# Reading a minibinder interface, one side chain at a time

The target was the dimerisation/phosphoacceptor domain-containing protein of a bacterial signal transduction histidine kinase: MATPQTPVTLTPEQVAELNEKLATTRHDINNNLSLIVAAVELLRRKPELAPRMIESISQQPDKIIAQMRAFSAEFEQTLGITKE

The starting design was an 84-residue minibinder: SIAILRRFKRETKGLQARAARPGANLIDVMEDVHTLQEQVVAEFERVRAQGGDKPALAALYKTAQQLHALAAKVIRGLPREDAQ

Computed backbone of the complex, before any changes:
Amino acid sequence: MATPQTPVTLTPEQVAELNEKLATTRHDINNNLSLIVAAVELLRRKPELAPRMIESISQQPDKIIAQMRAFSAEFEQTLGITKE
Amino acid sequence: SIAILRRFKRETKGLQARAARPGANLIDVMEDVHTLQEQVVAEFERVRAQGGDKPALAALYKTAQQLHALAAKVIRGLPREDAQ
């Protein structure tokens, strides 16, 4: 976990922008999780959909990880934290 | 685009109505819900990648949440597998 070297002061505009990006990130993750849940239930009920449902399920974890990394990068840039 | 947002909204309402009809095939509804969820989520990701037009993102997320709630309702209306 990176820690700032000195106290950080954010403007109200910087706080608002960071909060909005956090909200958008949560929305992305919730969307991806909802697709997984639906795909699993469809696979259980309609096994013939397996190729399509497996493809749908397999796409979501990498997207979730990418969204989390993107937010962490913006959070660290806003706070002046060096990526190590 | 506005046209895509209007289509998603219309199709979501149509699926909600199909799910509420007596004798509805809920598994077929669930499959169509998942297909529309994939389209809405892909459009959310595209709009965010293109600069994140805030009104469009809010509308897409609202539609995604409506589809998630519909999917959850449809799943609860299916026969329980472990009851067989």

The binder's second and third helices lay across a mostly helical site. Target Glu20 and Asp28 made one end acidic, while target Arg45, Lys46 and Arg52 made the other basic. Between them, the target offered polar Asn31, Ser34 and Ser56 beside nonpolar Leu35, Ala38 and Leu42.

All structures here were computed rather than measured, so every binding effect is a prediction. Each trial modified the working design, the best one so far. Residues belong to the binder unless marked as the target's.

## Along the target's long helix

Trial 1 introduced p.Gln37Met/p.Leu57Phe/p.Tyr61Phe. Gln37 had rested against target Leu35, Tyr61 had hydrogen-bonded to target His27, and Leu57 had no consistent partner. Modeling suggested much looser binding, and no reliable complex emerged. Removing polar groups or crowding position 57 may have contributed, but the effects could not be separated.

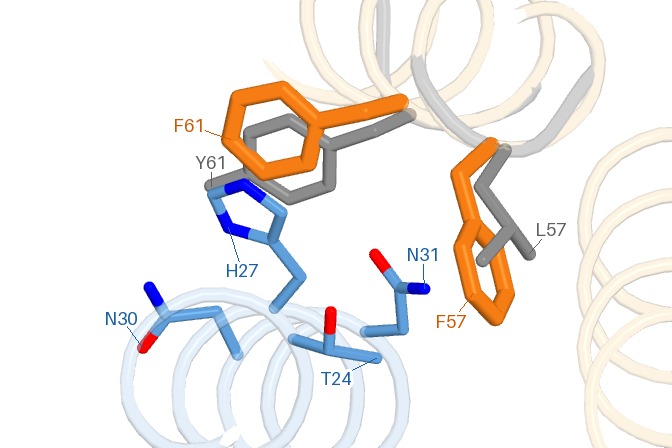
Substitutions p.Tyr61Phe and p.Leu57Phe overlaid on the earlier pose, with old side chains gray, new ones orange, and target Thr24, His27, Asn30 and Asn31 blue. Throughout, dashed lines are the polar contacts of just the one model drawn; the text counts only contacts that most of the models share.

Trial 2 made p.Met30Leu/p.Arg48Phe on helix 2. Met30 had touched target Glu41 and Leu42, while Arg48 had met target Thr24 and formed a salt bridge with target Asp28. The pair was expected to raise affinity greatly and was carried forward. Leu30 kept the same partners, Phe48 kept only target Thr24, and Leu78 gained contact with target Glu41. Leucine, less flexible than methionine, may have settled more readily against target Leu42, though neither substitution was tested alone.

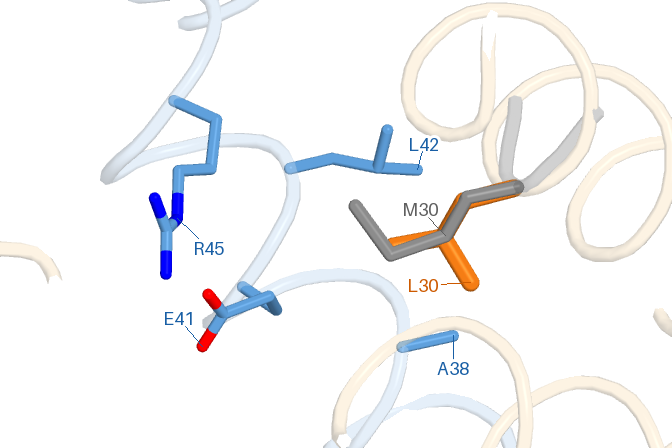
Substitution p.Met30Leu beside target Ala38, Glu41, Leu42 and Arg45.

## The central face and its charged borders

In trial 3, p.Glu38Lys/p.Glu45Gln replaced two acids on helix 2. Glu38 had hydrogen-bonded to target Ser56, and Glu45 had paired with target Lys63 while lying near target Asp28. The variant was predicted to bind far less tightly than the working design. It found no convincing placement, perhaps because the more positive helix suited the target's basic residues poorly.

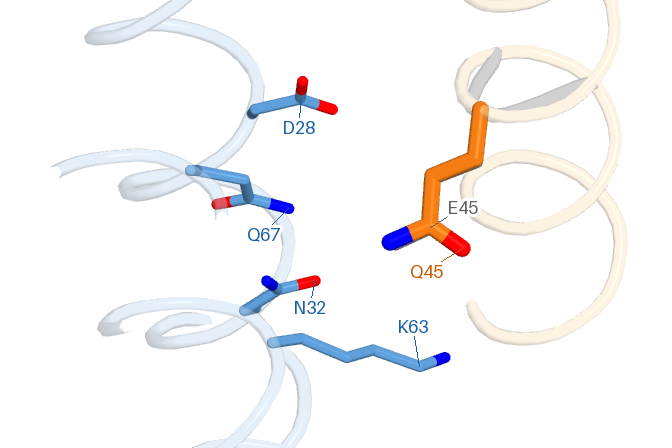
Substitution p.Glu45Gln on the earlier pose, near target Asp28, Asn32 and Lys63.

Trial 4 combined p.Glu38Arg/p.Ala64Gly/p.Glu81Pro. Besides the partner of target Ser56, this replaced Ala64, which had grazed target Asn31, and Glu81, which had leaned on target Arg45. The binder was expected to bind much less avidly, and its position became uncertain. Glycine and proline could have destabilized helix 3, and a positive charge at 38 was again a suspect.

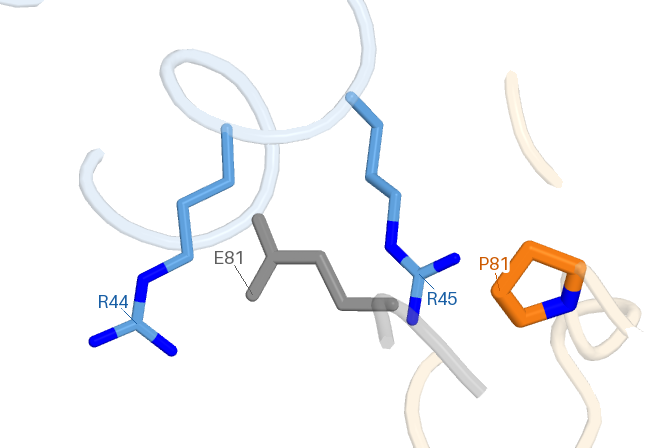
Substitution p.Glu81Pro on the earlier pose, beside target Arg44 and Arg45.

Trial 5 tried p.Leu30Lys/p.Gln37Arg/p.Ala64Gln. Leu30 had sat against target Glu41 and Leu42, Gln37 had skimmed target Ser34, Leu35 and Ala38, and Ala64 had brushed target Asn31. The computed effect was strongly unfavorable, leaving no trustworthy contacts to inspect. Placing charges against the target's leucines was a plausible cost.

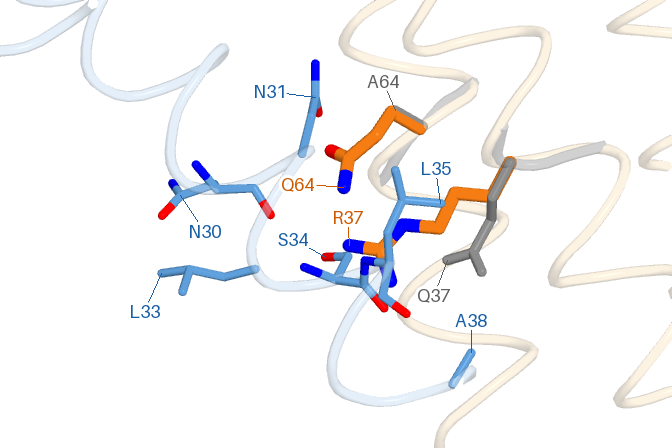
Substitutions p.Gln37Arg and p.Ala64Gln on the earlier pose, facing target Asn31, Ser34 and Leu35.

Trial 6 made only p.Arg80Met, near the end of helix 3, where Arg80 had lightly touched target Arg45. Modeling suggested far looser binding, with no dependable arrangement of the two chains. That faint contact did not explain so large a loss.

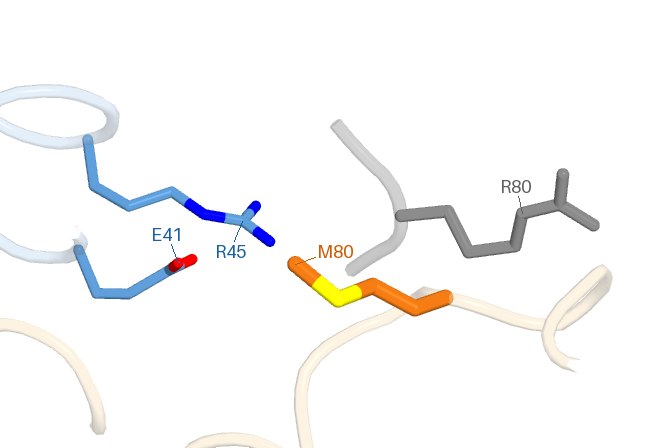
Substitution p.Arg80Met on the earlier pose, near target Glu41 and Arg45.

In trial 7, p.Asp28Tyr/p.Glu45Arg/p.Lys54Leu replaced residues that had formed salt bridges with target Lys46, Lys63 and Glu20, respectively. The set was expected to lower affinity sharply and gave no credible complex. Lost charge matching was the likely reason, with Arg45 potentially repelling target Lys63.

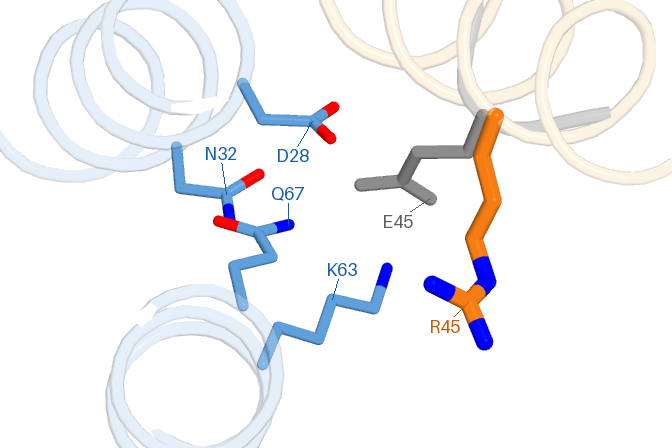
Substitution p.Glu45Arg on the earlier pose, with target Asp28, Asn32 and Lys63.

Trial 8 brought p.Gln37Tyr/p.Leu78Gln/p.Glu81Trp. Gln37 had made light contact around target Leu35, Leu78 had lain against target Glu41 and Arg45, and Glu81 had shared that arginine. The variant was predicted to bind much less tightly and could not be placed reliably. Bulky rings may have fitted poorly, or glutamine may have failed to replace leucine's packing.

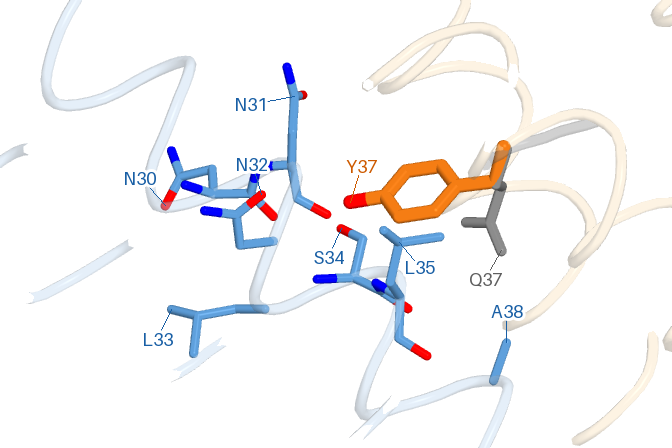
Substitution p.Gln37Tyr on the earlier pose, against target Asn31, Ser34, Leu35 and Ala38.

## Around target Asp28 and Ser34

Trial 9 tested p.Phe44Ile on helix 2, where the ring had covered target Thr24, His27 and Asp28. The binder was expected to bind more avidly, and this became the working design. Ile44 only grazed target Asp28 and Asn31, so extra contact was not the explanation. A smaller side chain may have relieved crowding over this polar patch.

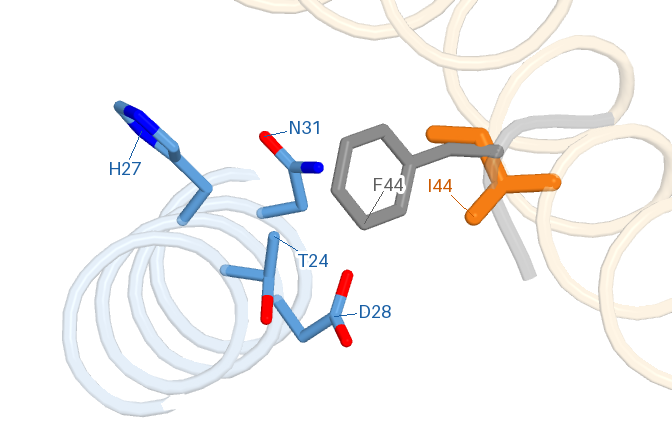
Substitution p.Phe44Ile opposite target Thr24, His27, Asp28 and Asn31.

Trial 10 put p.Ala59Val/p.Gln65Pro/p.His68Asn into helix 3. Ala59 had no regular partner, Gln65 had brushed target Asn30, and His68 had hydrogen-bonded to target Ser34. The predicted effect was highly unfavorable, with no well-defined complex. Proline in mid-helix was the likeliest cause, since it cannot donate the backbone hydrogen bond a helix needs.

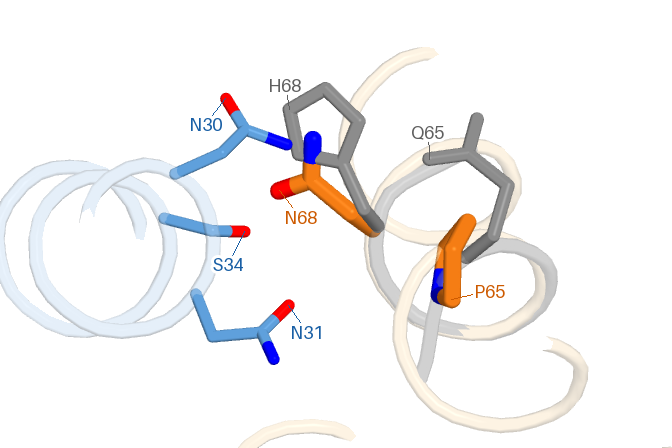
Substitutions p.His68Asn and p.Gln65Pro on the earlier pose, by target Asn30, Asn31 and Ser34.

Trial 11 made p.Phe48Lys, replacing a ring that by then only skimmed target Asp28. The modeled complex suggested essentially unchanged binding, so Phe48 stayed. Lys48 formed a salt bridge with target Asp28 but also approached target Lys21, and the attraction and repulsion may have canceled.

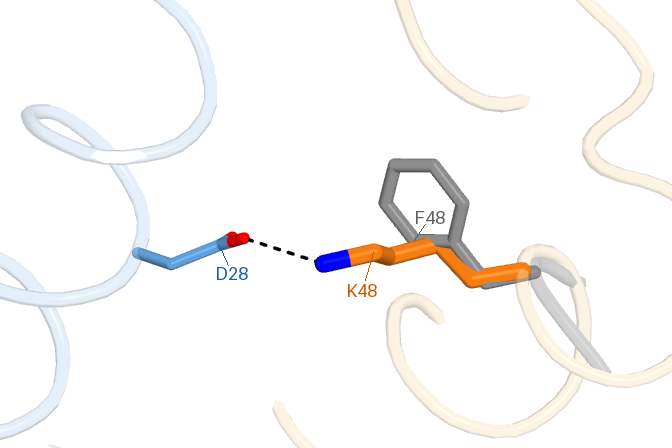
Substitution p.Phe48Lys beside target Asp28.

Trial 12 combined p.Val29Ile/p.Lys54Glu/p.Tyr61Arg. Val29 had made no lasting target contact, and Lys54 had just reached target Glu20. Tyr61 had rested on target Thr24, His27 and Asp28, hydrogen-bonding to the last. The set was expected to reduce affinity greatly, and no clear binding mode emerged. Repulsion between Glu54 and target Glu20 was one possible cause.

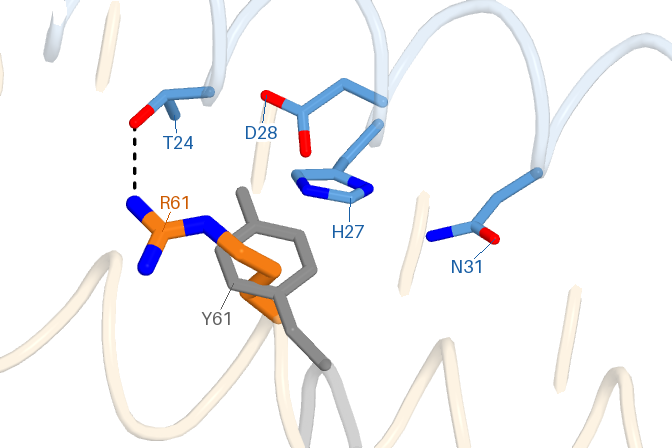
Substitution p.Tyr61Arg near target Thr24, His27, Asp28 and Asn31.

Trial 13 replaced the same tyrosine within p.Pro55Glu/p.Tyr61Arg/p.Pro79Glu. Pro55 had no stable partner, while the backbone of Pro79 had hydrogen-bonded to target Arg45. The variant was predicted to bind about as well as the working design and was not kept. Arg61 touched target Thr24 and paired with target Asp28, Glu55 remained unengaged, and Glu79 grazed target Arg45. Elsewhere, Glu45 settled against target Lys63 and Leu78 lost target Glu41. The new salt bridge may have offset the lost ring contacts.

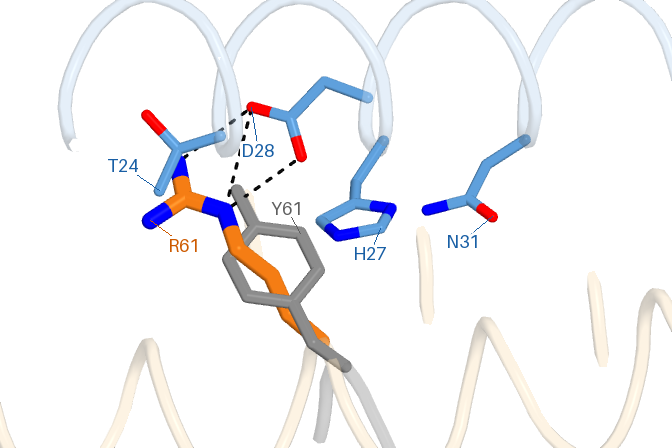
Substitution p.Tyr61Arg facing target Thr24, His27, Asp28 and Asn31.

Trial 14 introduced p.Phe48Lys/p.His68Asn/p.Pro79His. Phe48 had brushed target Asp28, while His68 and the Pro79 backbone had hydrogen-bonded to target Ser34 and Arg45, respectively. The binder was expected to bind more avidly, and all three were carried forward. Lys48 paired with target Asp28, Asn68 hydrogen-bonded to target Asn31 and Ser34, and His79 to target Glu41. Ile75 gained target Val37, while His34 lost target Leu35 and Leu78 lost target Glu41. Because p.Phe48Lys alone had been neutral, the gain probably involved the new hydrogen bonds at 68 or 79.

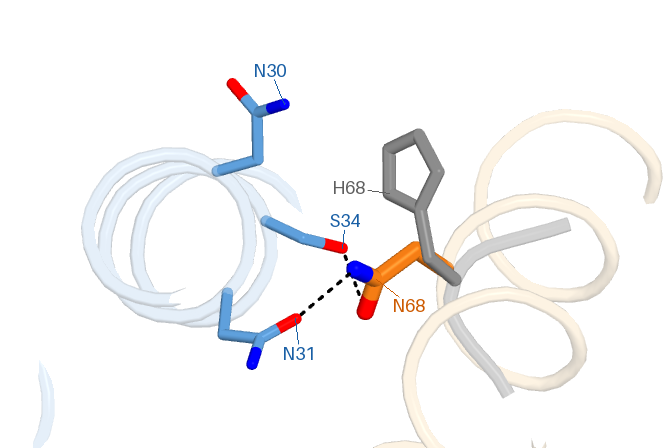
Substitution p.His68Asn beside target Asn30, Asn31 and Ser34.

## Polar contacts on both binder helices

Trial 15 made p.Glu38His/p.Glu45Tyr, replacing the partners of target Ser56 and Lys63. The computed effect was roughly neutral, and the glutamates stayed. His38 preserved the hydrogen bond to target Ser56 and, along with His34, touched target Leu35. Tyr45 lay against target Lys63 and hydrogen-bonded to target Asn32. These contacts apparently compensated for the missing negative charges.

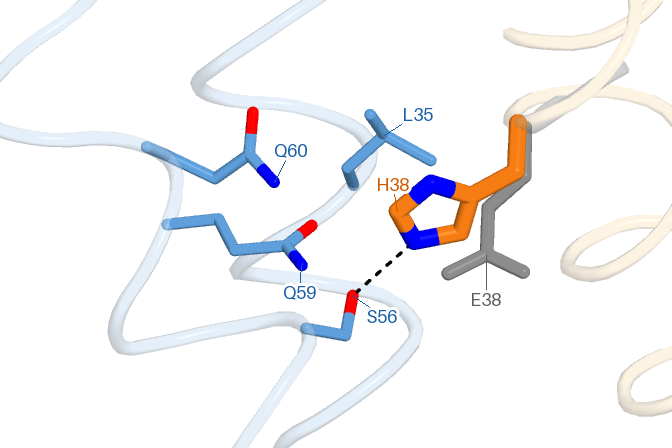
Substitution p.Glu38His among target Leu35, Ser56, Gln59 and Gln60.

Trial 16 tested p.Thr35Asp/p.Asn68Leu. Thr35 had hydrogen-bonded to target Arg52, and Asn68 to target Asn31 and Ser34. The modeled complex suggested little change in binding, and neither was adopted. Asp35 only brushed target Arg52, while Leu68 nestled against target Asn30 and Ser34. His34 and Glu38 gained target Leu35, and Ile75 lost target Val37. Packing may have stood in for hydrogen bonding.

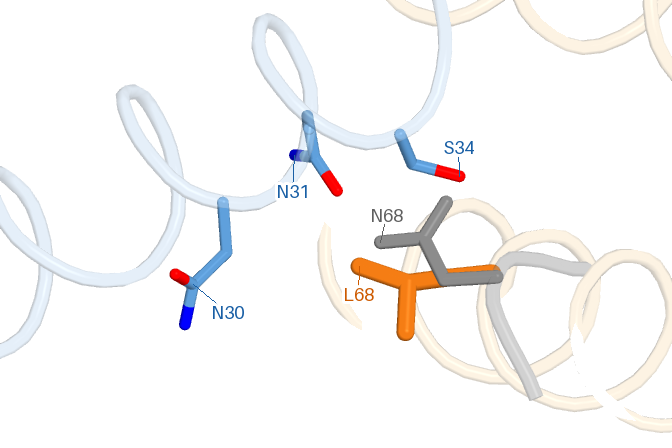
Substitution p.Asn68Leu against target Asn30, Asn31 and Ser34.

Trial 17 combined p.Gln16Arg/p.Thr35Asp/p.Tyr61Arg. Gln16, on helix 1, had no persistent target contact, while Thr35 and Tyr61 had hydrogen-bonded to target Arg52 and Asp28, respectively. The set was expected to leave affinity about the same and was not retained. Asp35 and Arg61 formed salt bridges with those same partners, and Arg16 stayed uninvolved. Packing increased at target Leu35 and Lys63, but the bridge from Lys54 to target Glu20 disappeared, as did Ile75's contact with target Val37. Gains and losses seemingly balanced.

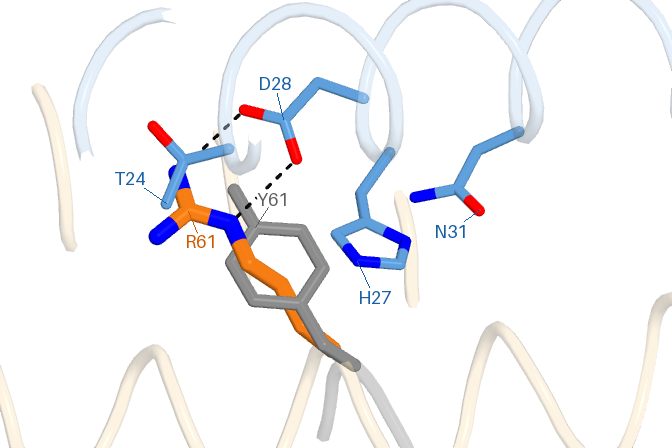
Substitution p.Tyr61Arg alongside target Thr24, His27, Asp28 and Asn31.

## The whole interface

The best design came from trial 14 and was predicted to bind far better than the start. It carried p.Met30Leu/p.Phe44Ile/p.Arg48Lys/p.His68Asn/p.Pro79His.

Its sequence was: SIAILRRFKRETKGLQARAARPGANLIDVLEDVHTLQEQVVAEIERVKAQGGDKPALAALYKTAQQLNALAAKVIRGLHREDAQ

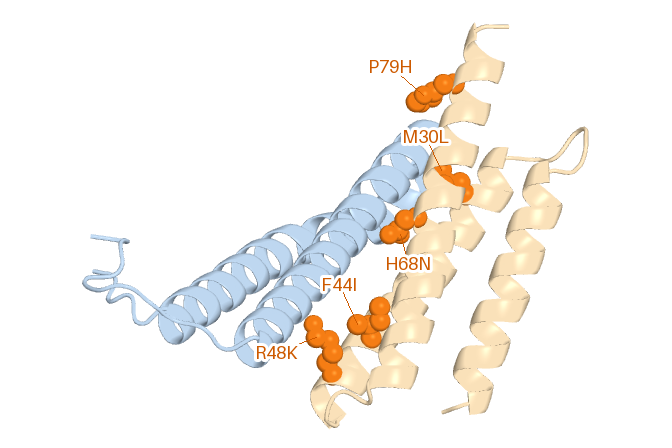
The final complex, with the target pale blue, the binder pale orange and side chains that differ from the start as orange spheres.

The predictions favored nonpolar packing bordered by matched charges. Leu30 and His34 covered target Leu42, Gln37 and Val41 met target Leu35, and Ile75 reached target Val37. Acidic Asp28, Glu31 and Asp82 faced the target's basic end, while Lys48 and Lys54 faced its acidic end. Several of these, including His34, were never varied, so their importance was inferred from contacts alone.

The clearest single preferences were isoleucine over phenylalanine at 44 and arginine over methionine at 80. Leu30, Asn68 and His79 were favored within combinations. Other positions allowed alternatives that maintained contact: glutamate or histidine at 38, glutamate or tyrosine at 45, tyrosine or arginine at 61, and asparagine or leucine at 68.

The predictions argued against positive charges at 30, 37, 38 and 45, an acid at 54, and glycine or proline in the middle of helix 3. Each of those warnings came from combined substitutions, so none established an individual cause.